A binder for this site on the thiamine-binding protein domain-containing protein had to solve a problem of mixed chemistry. The target's strands, loops and helices placed nonpolar side chains close to charged ones, and covering the former risked depriving the latter of water. The binder was a 65-residue minibinder of two helices joined by a loop. All complexes described here were modelled, and every binding outcome was predicted from those models rather than measured.

Target sequence: MLASFTILPFGVGEELKEHVAAVVALVADSGMDYRLGAMQTTIEGEQAEVMALIMRCHELMMERAPRVLTSITMDDRRGATGRLRGKVSDVEDVLLRGLEHE

Starting binder sequence: SEEERAARVAQIFADFEANLARLGRELRRAREVHGVPPDEVAEAGRAKEELLMDHFLDRLEAALS

Each mutant was made from the best design so far and compared with it. Residues of the target are identified as such, and all others belong to the binder.

The first mutant changed leucine 23 to phenylalanine in helix 1, where the leucine rested against target Met39. Given this mutation, the binder was expected to fall far short of the starting design in binding the target. No reliable bound arrangement emerged, so no contacts could be assigned to Phe23. The rigid ring may have been too large for the space that leucine occupied.

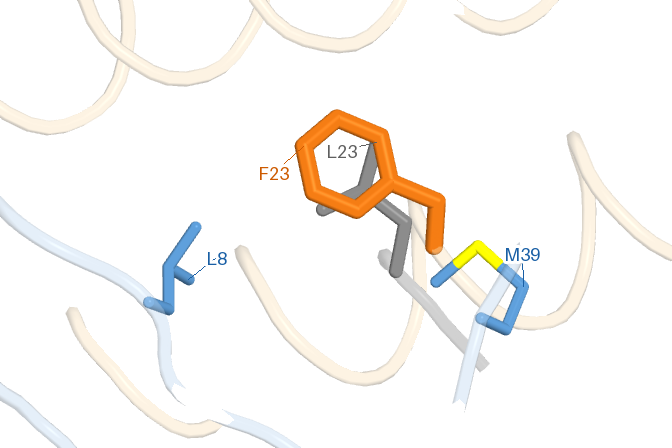
Leucine 23 to phenylalanine, with the old side chain in gray, the new one in orange, and target Leu8 and Met39 in blue. Each close-up shows one of several predicted models, with close polar atoms joined by dashes; only those that persist from model to model count as bonds in the text.

Further along helix 1, alanine 30 to glutamate replaced a methyl group that lay against target Phe10. For this mutant, predicted binding was much lower. The complex could not be modelled with confidence. A longer, charged side chain probably suited the aromatic surface poorly, through crowding, the cost of burying a carboxylate, or both.

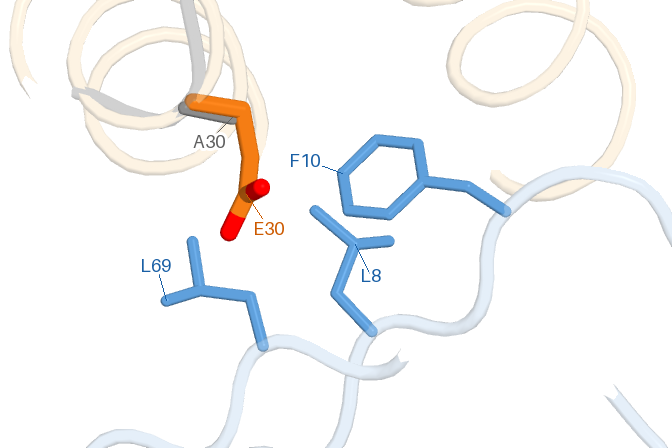
Alanine 30 to glutamate, overlaid on the earlier design's pose, with target Leu8, Phe10 and Leu69.

Leucine 23 to tryptophan put the largest aromatic side chain at the contact with target Met39. Predicted affinity showed a steep decline from the starting design. Trp23 touched target Leu8 as well as Met39, and Glu43 gained packing and a backbone hydrogen bond at target Gly13, but Glu26 lost its hydrogen bond to target Ser71. The indole may have found room only by shifting the binder, at a cost that the added contacts did not repay.

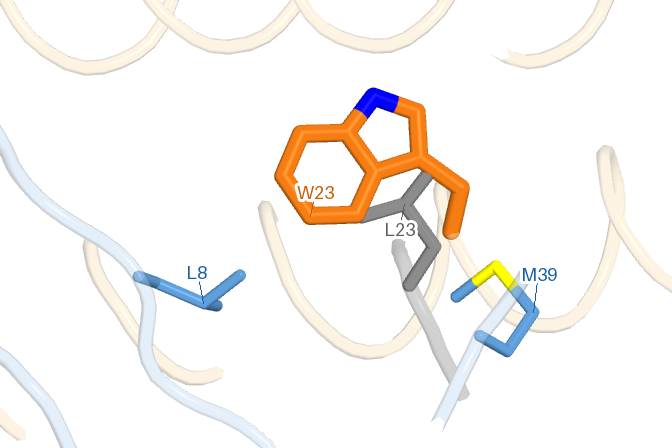
Leucine 23 to tryptophan, with target Leu8 and Met39.

Near the start of helix 2, glutamate 40 to lysine reversed the charge of a residue that only grazed target Phe10. With this change, the complex was predicted to form far less readily. The binder had no dependable placement on the target. An unfavorable change in local electrostatics was possible, but the glutamate's marginal contact did not explain so large an effect.

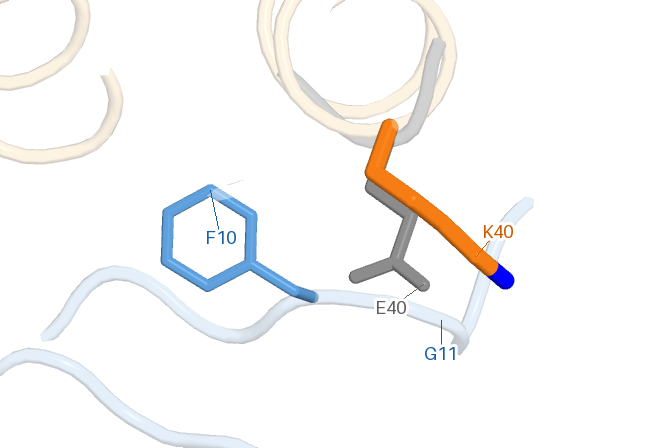
Glutamate 40 to lysine, overlaid on the earlier design's pose, with target Phe10 and Gly11.

Glutamate 50 to lysine reversed another charge on helix 2, at a residue with no persistent target contact. With the lysine present, the binder's hold was predicted to tighten, and this mutant became the best design so far. Lys50 formed a salt bridge with target Glu15, Arg46 formed one with target Glu14, and Glu43 met target Gly13 and hydrogen-bonded to its backbone. Asp54 lost its salt bridge to target Lys17, and His55 left target Val91. Replacing an acid with a base probably let helix 2 settle against this acidic loop.

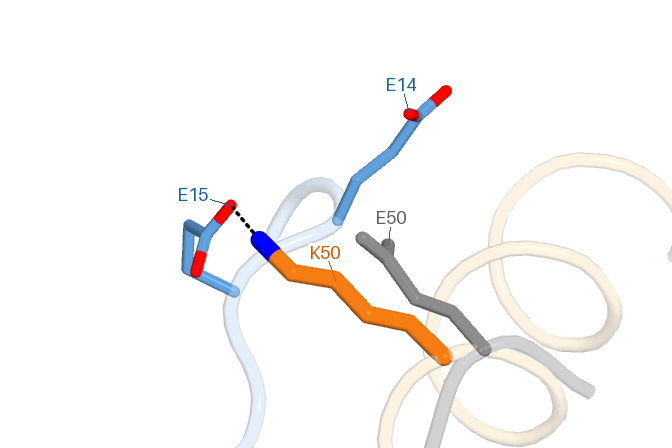
Glutamate 50 to lysine, with target Glu14 and Glu15.

On the Lys50 background, leucine 52 to isoleucine moved the branch point of a helix 2 side chain that sat against target Ala38 and Met39. The mutant was expected to surpass the best design so far in binding, and Ile52 was carried forward. It made only glancing contact with those two residues, while Arg22 gained packing against target Gln40, Glu26 against target Met39, and His55 against target Leu96. The benefit therefore seemed indirect, perhaps from a small adjustment in how the helices were seated.

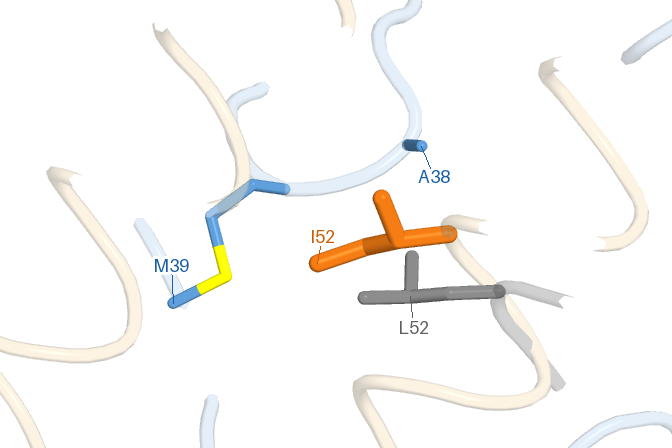
Leucine 52 to isoleucine, with target Ala38 and Met39.

Histidine 55 to phenylalanine removed the polar atoms from a helix 2 ring that contacted target Ala38 and Leu96. For this mutation, computed binding was about steady, and His55 was retained. Phe55 lay against target Ala38, Val94 and Leu95, and Asp58 also reached target Val94. Arg59 exchanged its contact with target Leu95 for one with target Val91 and a salt bridge to target Asp90. The rearranged contacts were apparently worth about as much as the old ones.

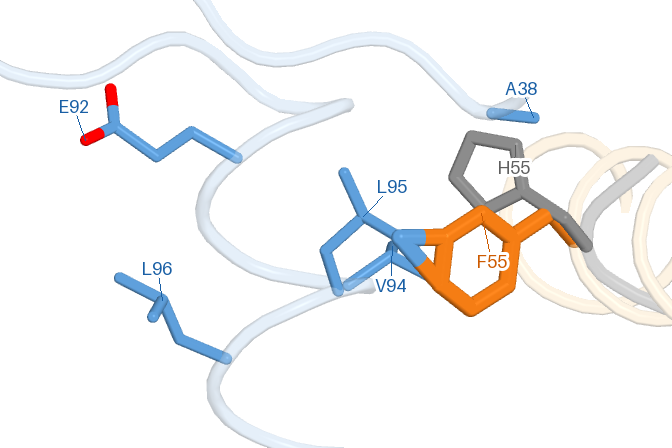
Histidine 55 to phenylalanine, with target Ala38, Glu92, Val94, Leu95 and Leu96.

In the binder's loop, glycine 35 to tryptophan added a large ring to a residue that just brushed target Arg67. Predicted affinity showed no real departure from the best design so far, which kept its glycine. Trp35 likewise only skimmed target Arg67, although Asp54 regained its salt bridge with target Lys17. The ring probably lay mostly outside the interface.

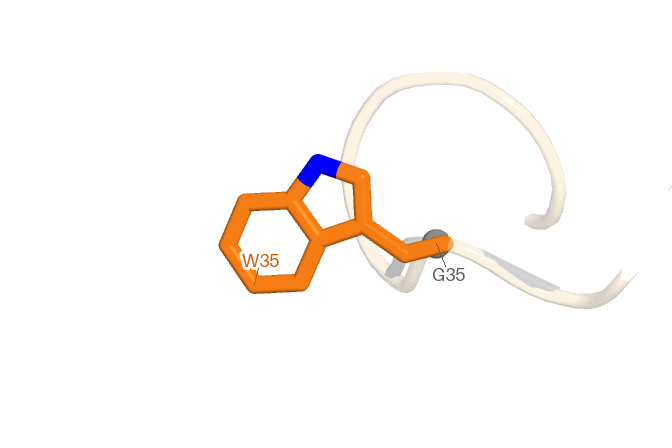
Glycine 35 to tryptophan, with no target residue near enough to be drawn.

Alanine 30 to methionine substituted a long, flexible, nonpolar side chain for the methyl group facing target Phe10. After this mutation, the complex was expected to form much less readily. Its geometry was too uncertain for contacts to be assigned. Because methionine and glutamate both fared badly, size was a likelier common cause than charge, and helix 1 probably passed too near the target to admit either.

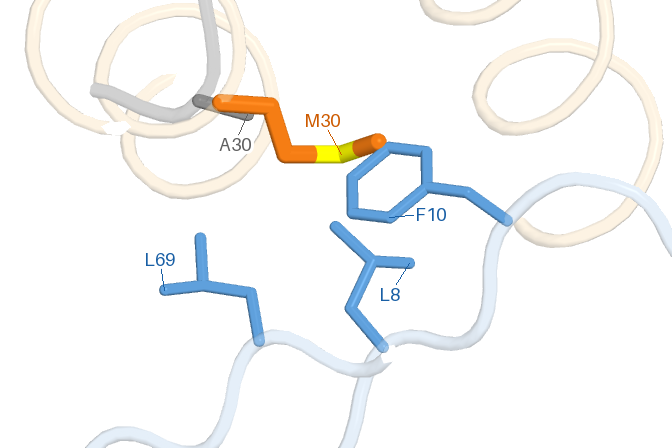
Alanine 30 to methionine, overlaid on the earlier design's pose, with target Leu8, Phe10 and Leu69.

Histidine 34 to phenylalanine altered the end of helix 1, where the histidine leaned on target Leu69 and its backbone hydrogen-bonded to target Arg67. With phenylalanine in place, the modelled hold on the target stayed about the same, and the mutation was not kept. Phe34 preserved both interactions, while His55 lost contact with target Leu96. Either ring could apparently cover the leucine, and a backbone hydrogen bond needed no imidazole.

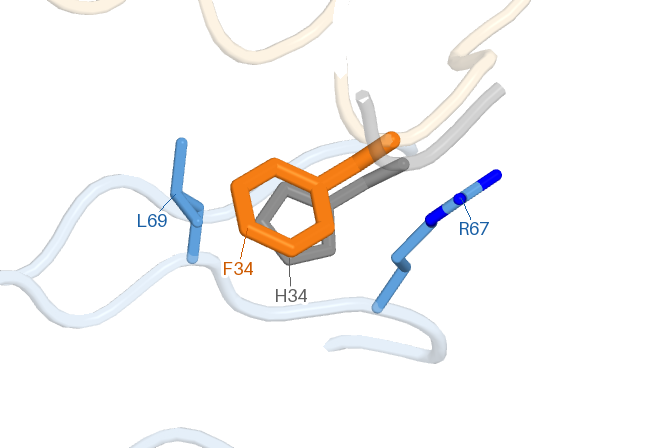
Histidine 34 to phenylalanine, with target Arg67 and Leu69.

Leucine 51 to glutamate introduced a charge on helix 2, where the leucine contacted Leu16 and Val20 of a target helix. Given this mutation, the binder was expected roughly to equal the best design so far, and leucine stayed. Glu51 still touched target Leu16 and hydrogen-bonded to the backbone of target Lys17. Lys48 reached target Leu8, whereas His55 and Arg59 parted from target Leu96 and Leu95, respectively. The new interactions may have offset the lost nonpolar contact.

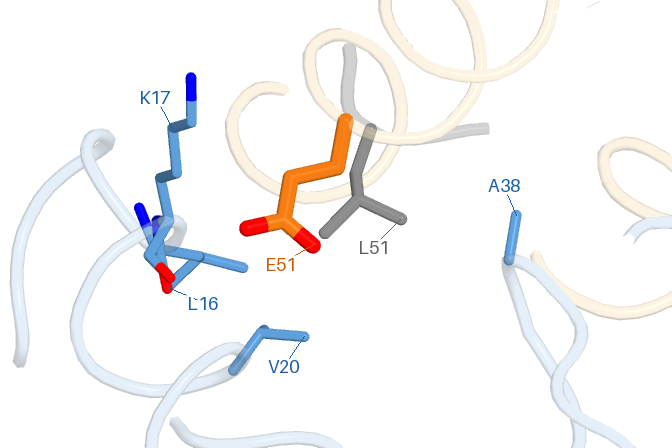
Leucine 51 to glutamate, with target Leu16, Lys17, Val20 and Ala38.

Glutamate 40 to methionine removed the charge from the residue at the fringe of target Phe10. Predicted binding was essentially unchanged, and the mutation was set aside. Met40 made fuller contact with that ring and Asp54 paired with target Lys17, but His55 and Arg59 lost their contacts with target Leu96 and Leu95. The acid thus appeared dispensable, suggesting that the earlier penalty arose from introducing lysine.

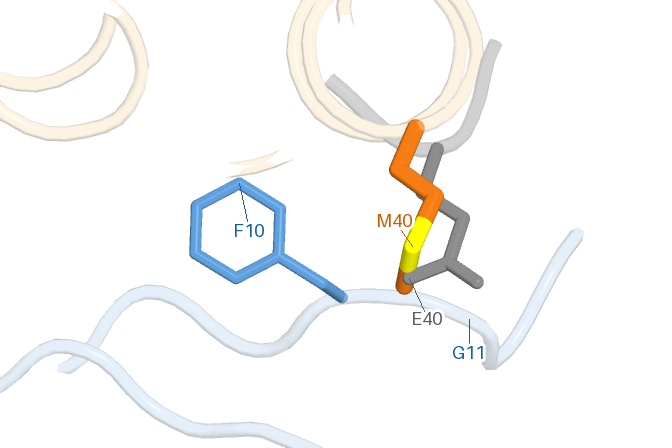
Glutamate 40 to methionine, with target Phe10 and Gly11.

Leucine 23 to tyrosine placed a phenol ring where the leucine met target Met39. Computed affinity declined sharply from that of the best design so far. Tyr23 kept this contact and Ile52 gained one with the same methionine, but Glu26 lost its own. Hydrogen bonds from Arg29 to target Ser71 and from Lys48 to the backbone of target Ala38 also disappeared. All three aromatic replacements had now fared poorly, consistent with a space that could not accept a ring without disturbing its surroundings.

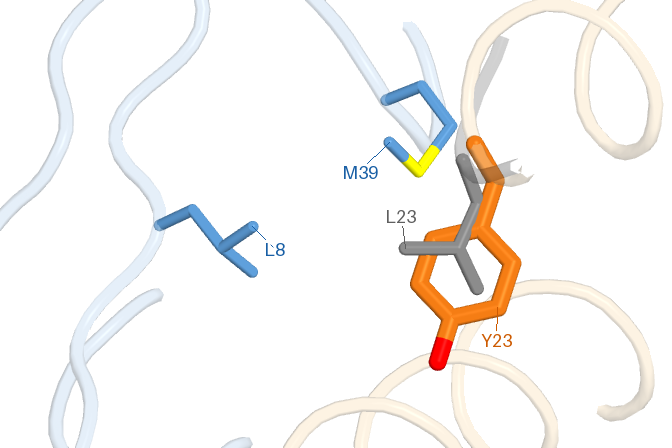
Leucine 23 to tyrosine, with target Leu8 and Met39.

Leucine 51 to valine shortened the side chain lying against target Leu16 and Val20. With this change, the complex was predicted to form about as readily, and valine was not adopted. Val51 made only faint contact with target Leu16, Lys17, Val20 and Ala38, which implied that leucine's closer packing had contributed little.

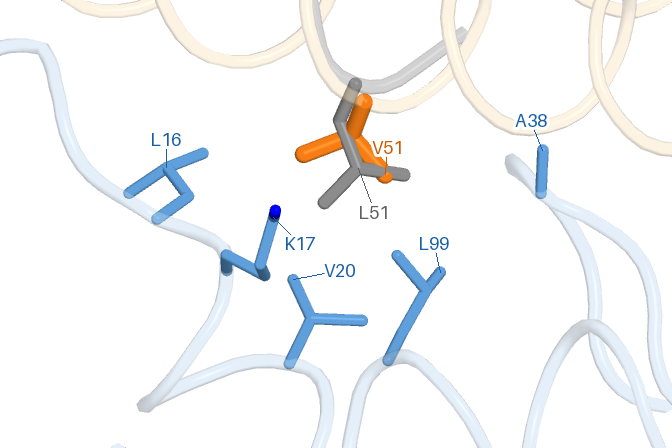
Leucine 51 to valine, with target Leu16, Lys17, Val20, Ala38 and Leu99.

Leucine 51 to tyrosine enlarged the same side chain beside target Leu16 and Val20. Provided the tyrosine was present, the binder's hold was expected to tighten, and this mutant became the best design so far. Tyr51 lay across target Lys17, Val20 and Ala38. Asp54 gained both packing and a salt bridge with target Lys17, while His55 lost target Leu96. The broad ring probably spanned a partly exposed surface that leucine, valine and glutamate covered less well.

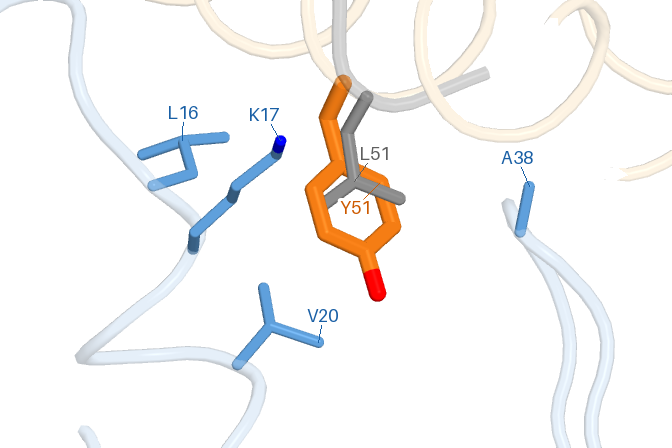
Leucine 51 to tyrosine, with target Leu16, Lys17, Val20 and Ala38.

Arginine 59 to glutamine neutralized a helix 2 residue that had no lasting target contact in the Tyr51 design. For this mutant, predicted binding remained about level, and arginine was retained. Gln59 also lacked a consistent partner, so the position was probably peripheral.

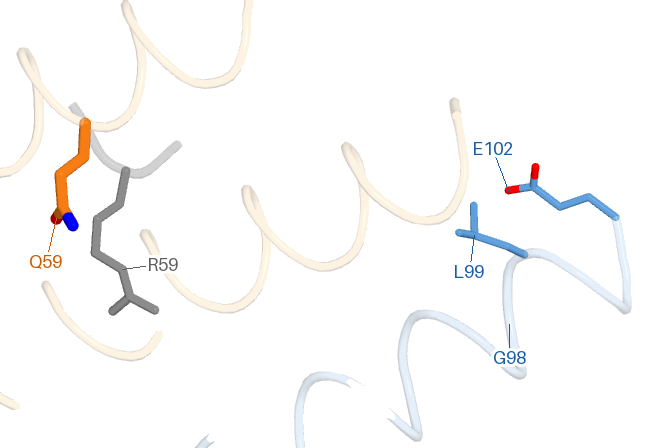
Arginine 59 to glutamine, with target Gly98, Leu99 and Glu102.

The best design overall combined glutamate 50 to lysine, leucine 51 to tyrosine and leucine 52 to isoleucine. It was predicted to bind far better than the starting design, and its interface was modelled with confidence.

Final binder sequence: SEEERAARVAQIFADFEANLARLGRELRRAREVHGVPPDEVAEAGRAKEKYIMDHFLDRLEAALS

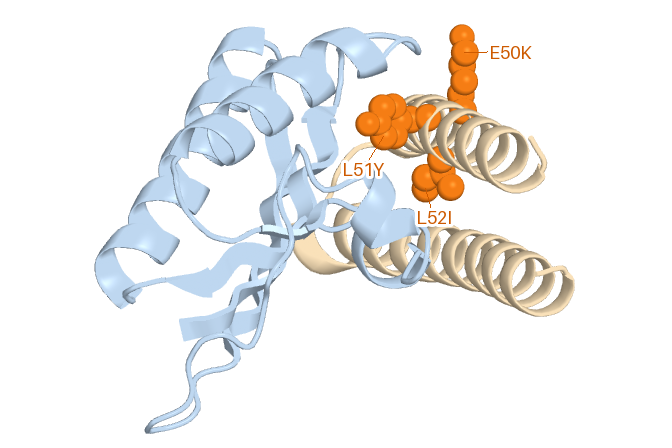
The final complex, with the target in pale blue, the binder in pale orange and the side chains that differ from the start as orange spheres.

Taken together, the predictions favored a closely fitted nonpolar center with complementary polar groups around it. Target Met39 was enclosed by Asn19, Arg22, Leu23, Glu26 and Lys48, and target Phe10 by Ala30, Val36 and Ala44. Hydrogen bonds joined Arg22 to target Gln40, Glu26 and Arg29 to target Ser71, Lys48 to the backbone of target Ala38, and the His34 backbone to target Arg67. Most of these positions were never varied, so their importance was inferred from the models alone.

On helix 2, the predictions favored lysine at position 50, which with Arg46 faced target Glu15 and Glu14, and tyrosine at position 51, which with Asp54 engaged target Lys17. Isoleucine was preferred to leucine at position 52, while the substitutions tried at positions 34, 35, 55 and 59 made little difference. The changes to avoid were an aromatic ring at position 23, a long side chain at position 30 and lysine at position 40. Against target Met39 and Phe10, predicted binding was best served by keeping the aliphatic Leu23 and the small Ala30.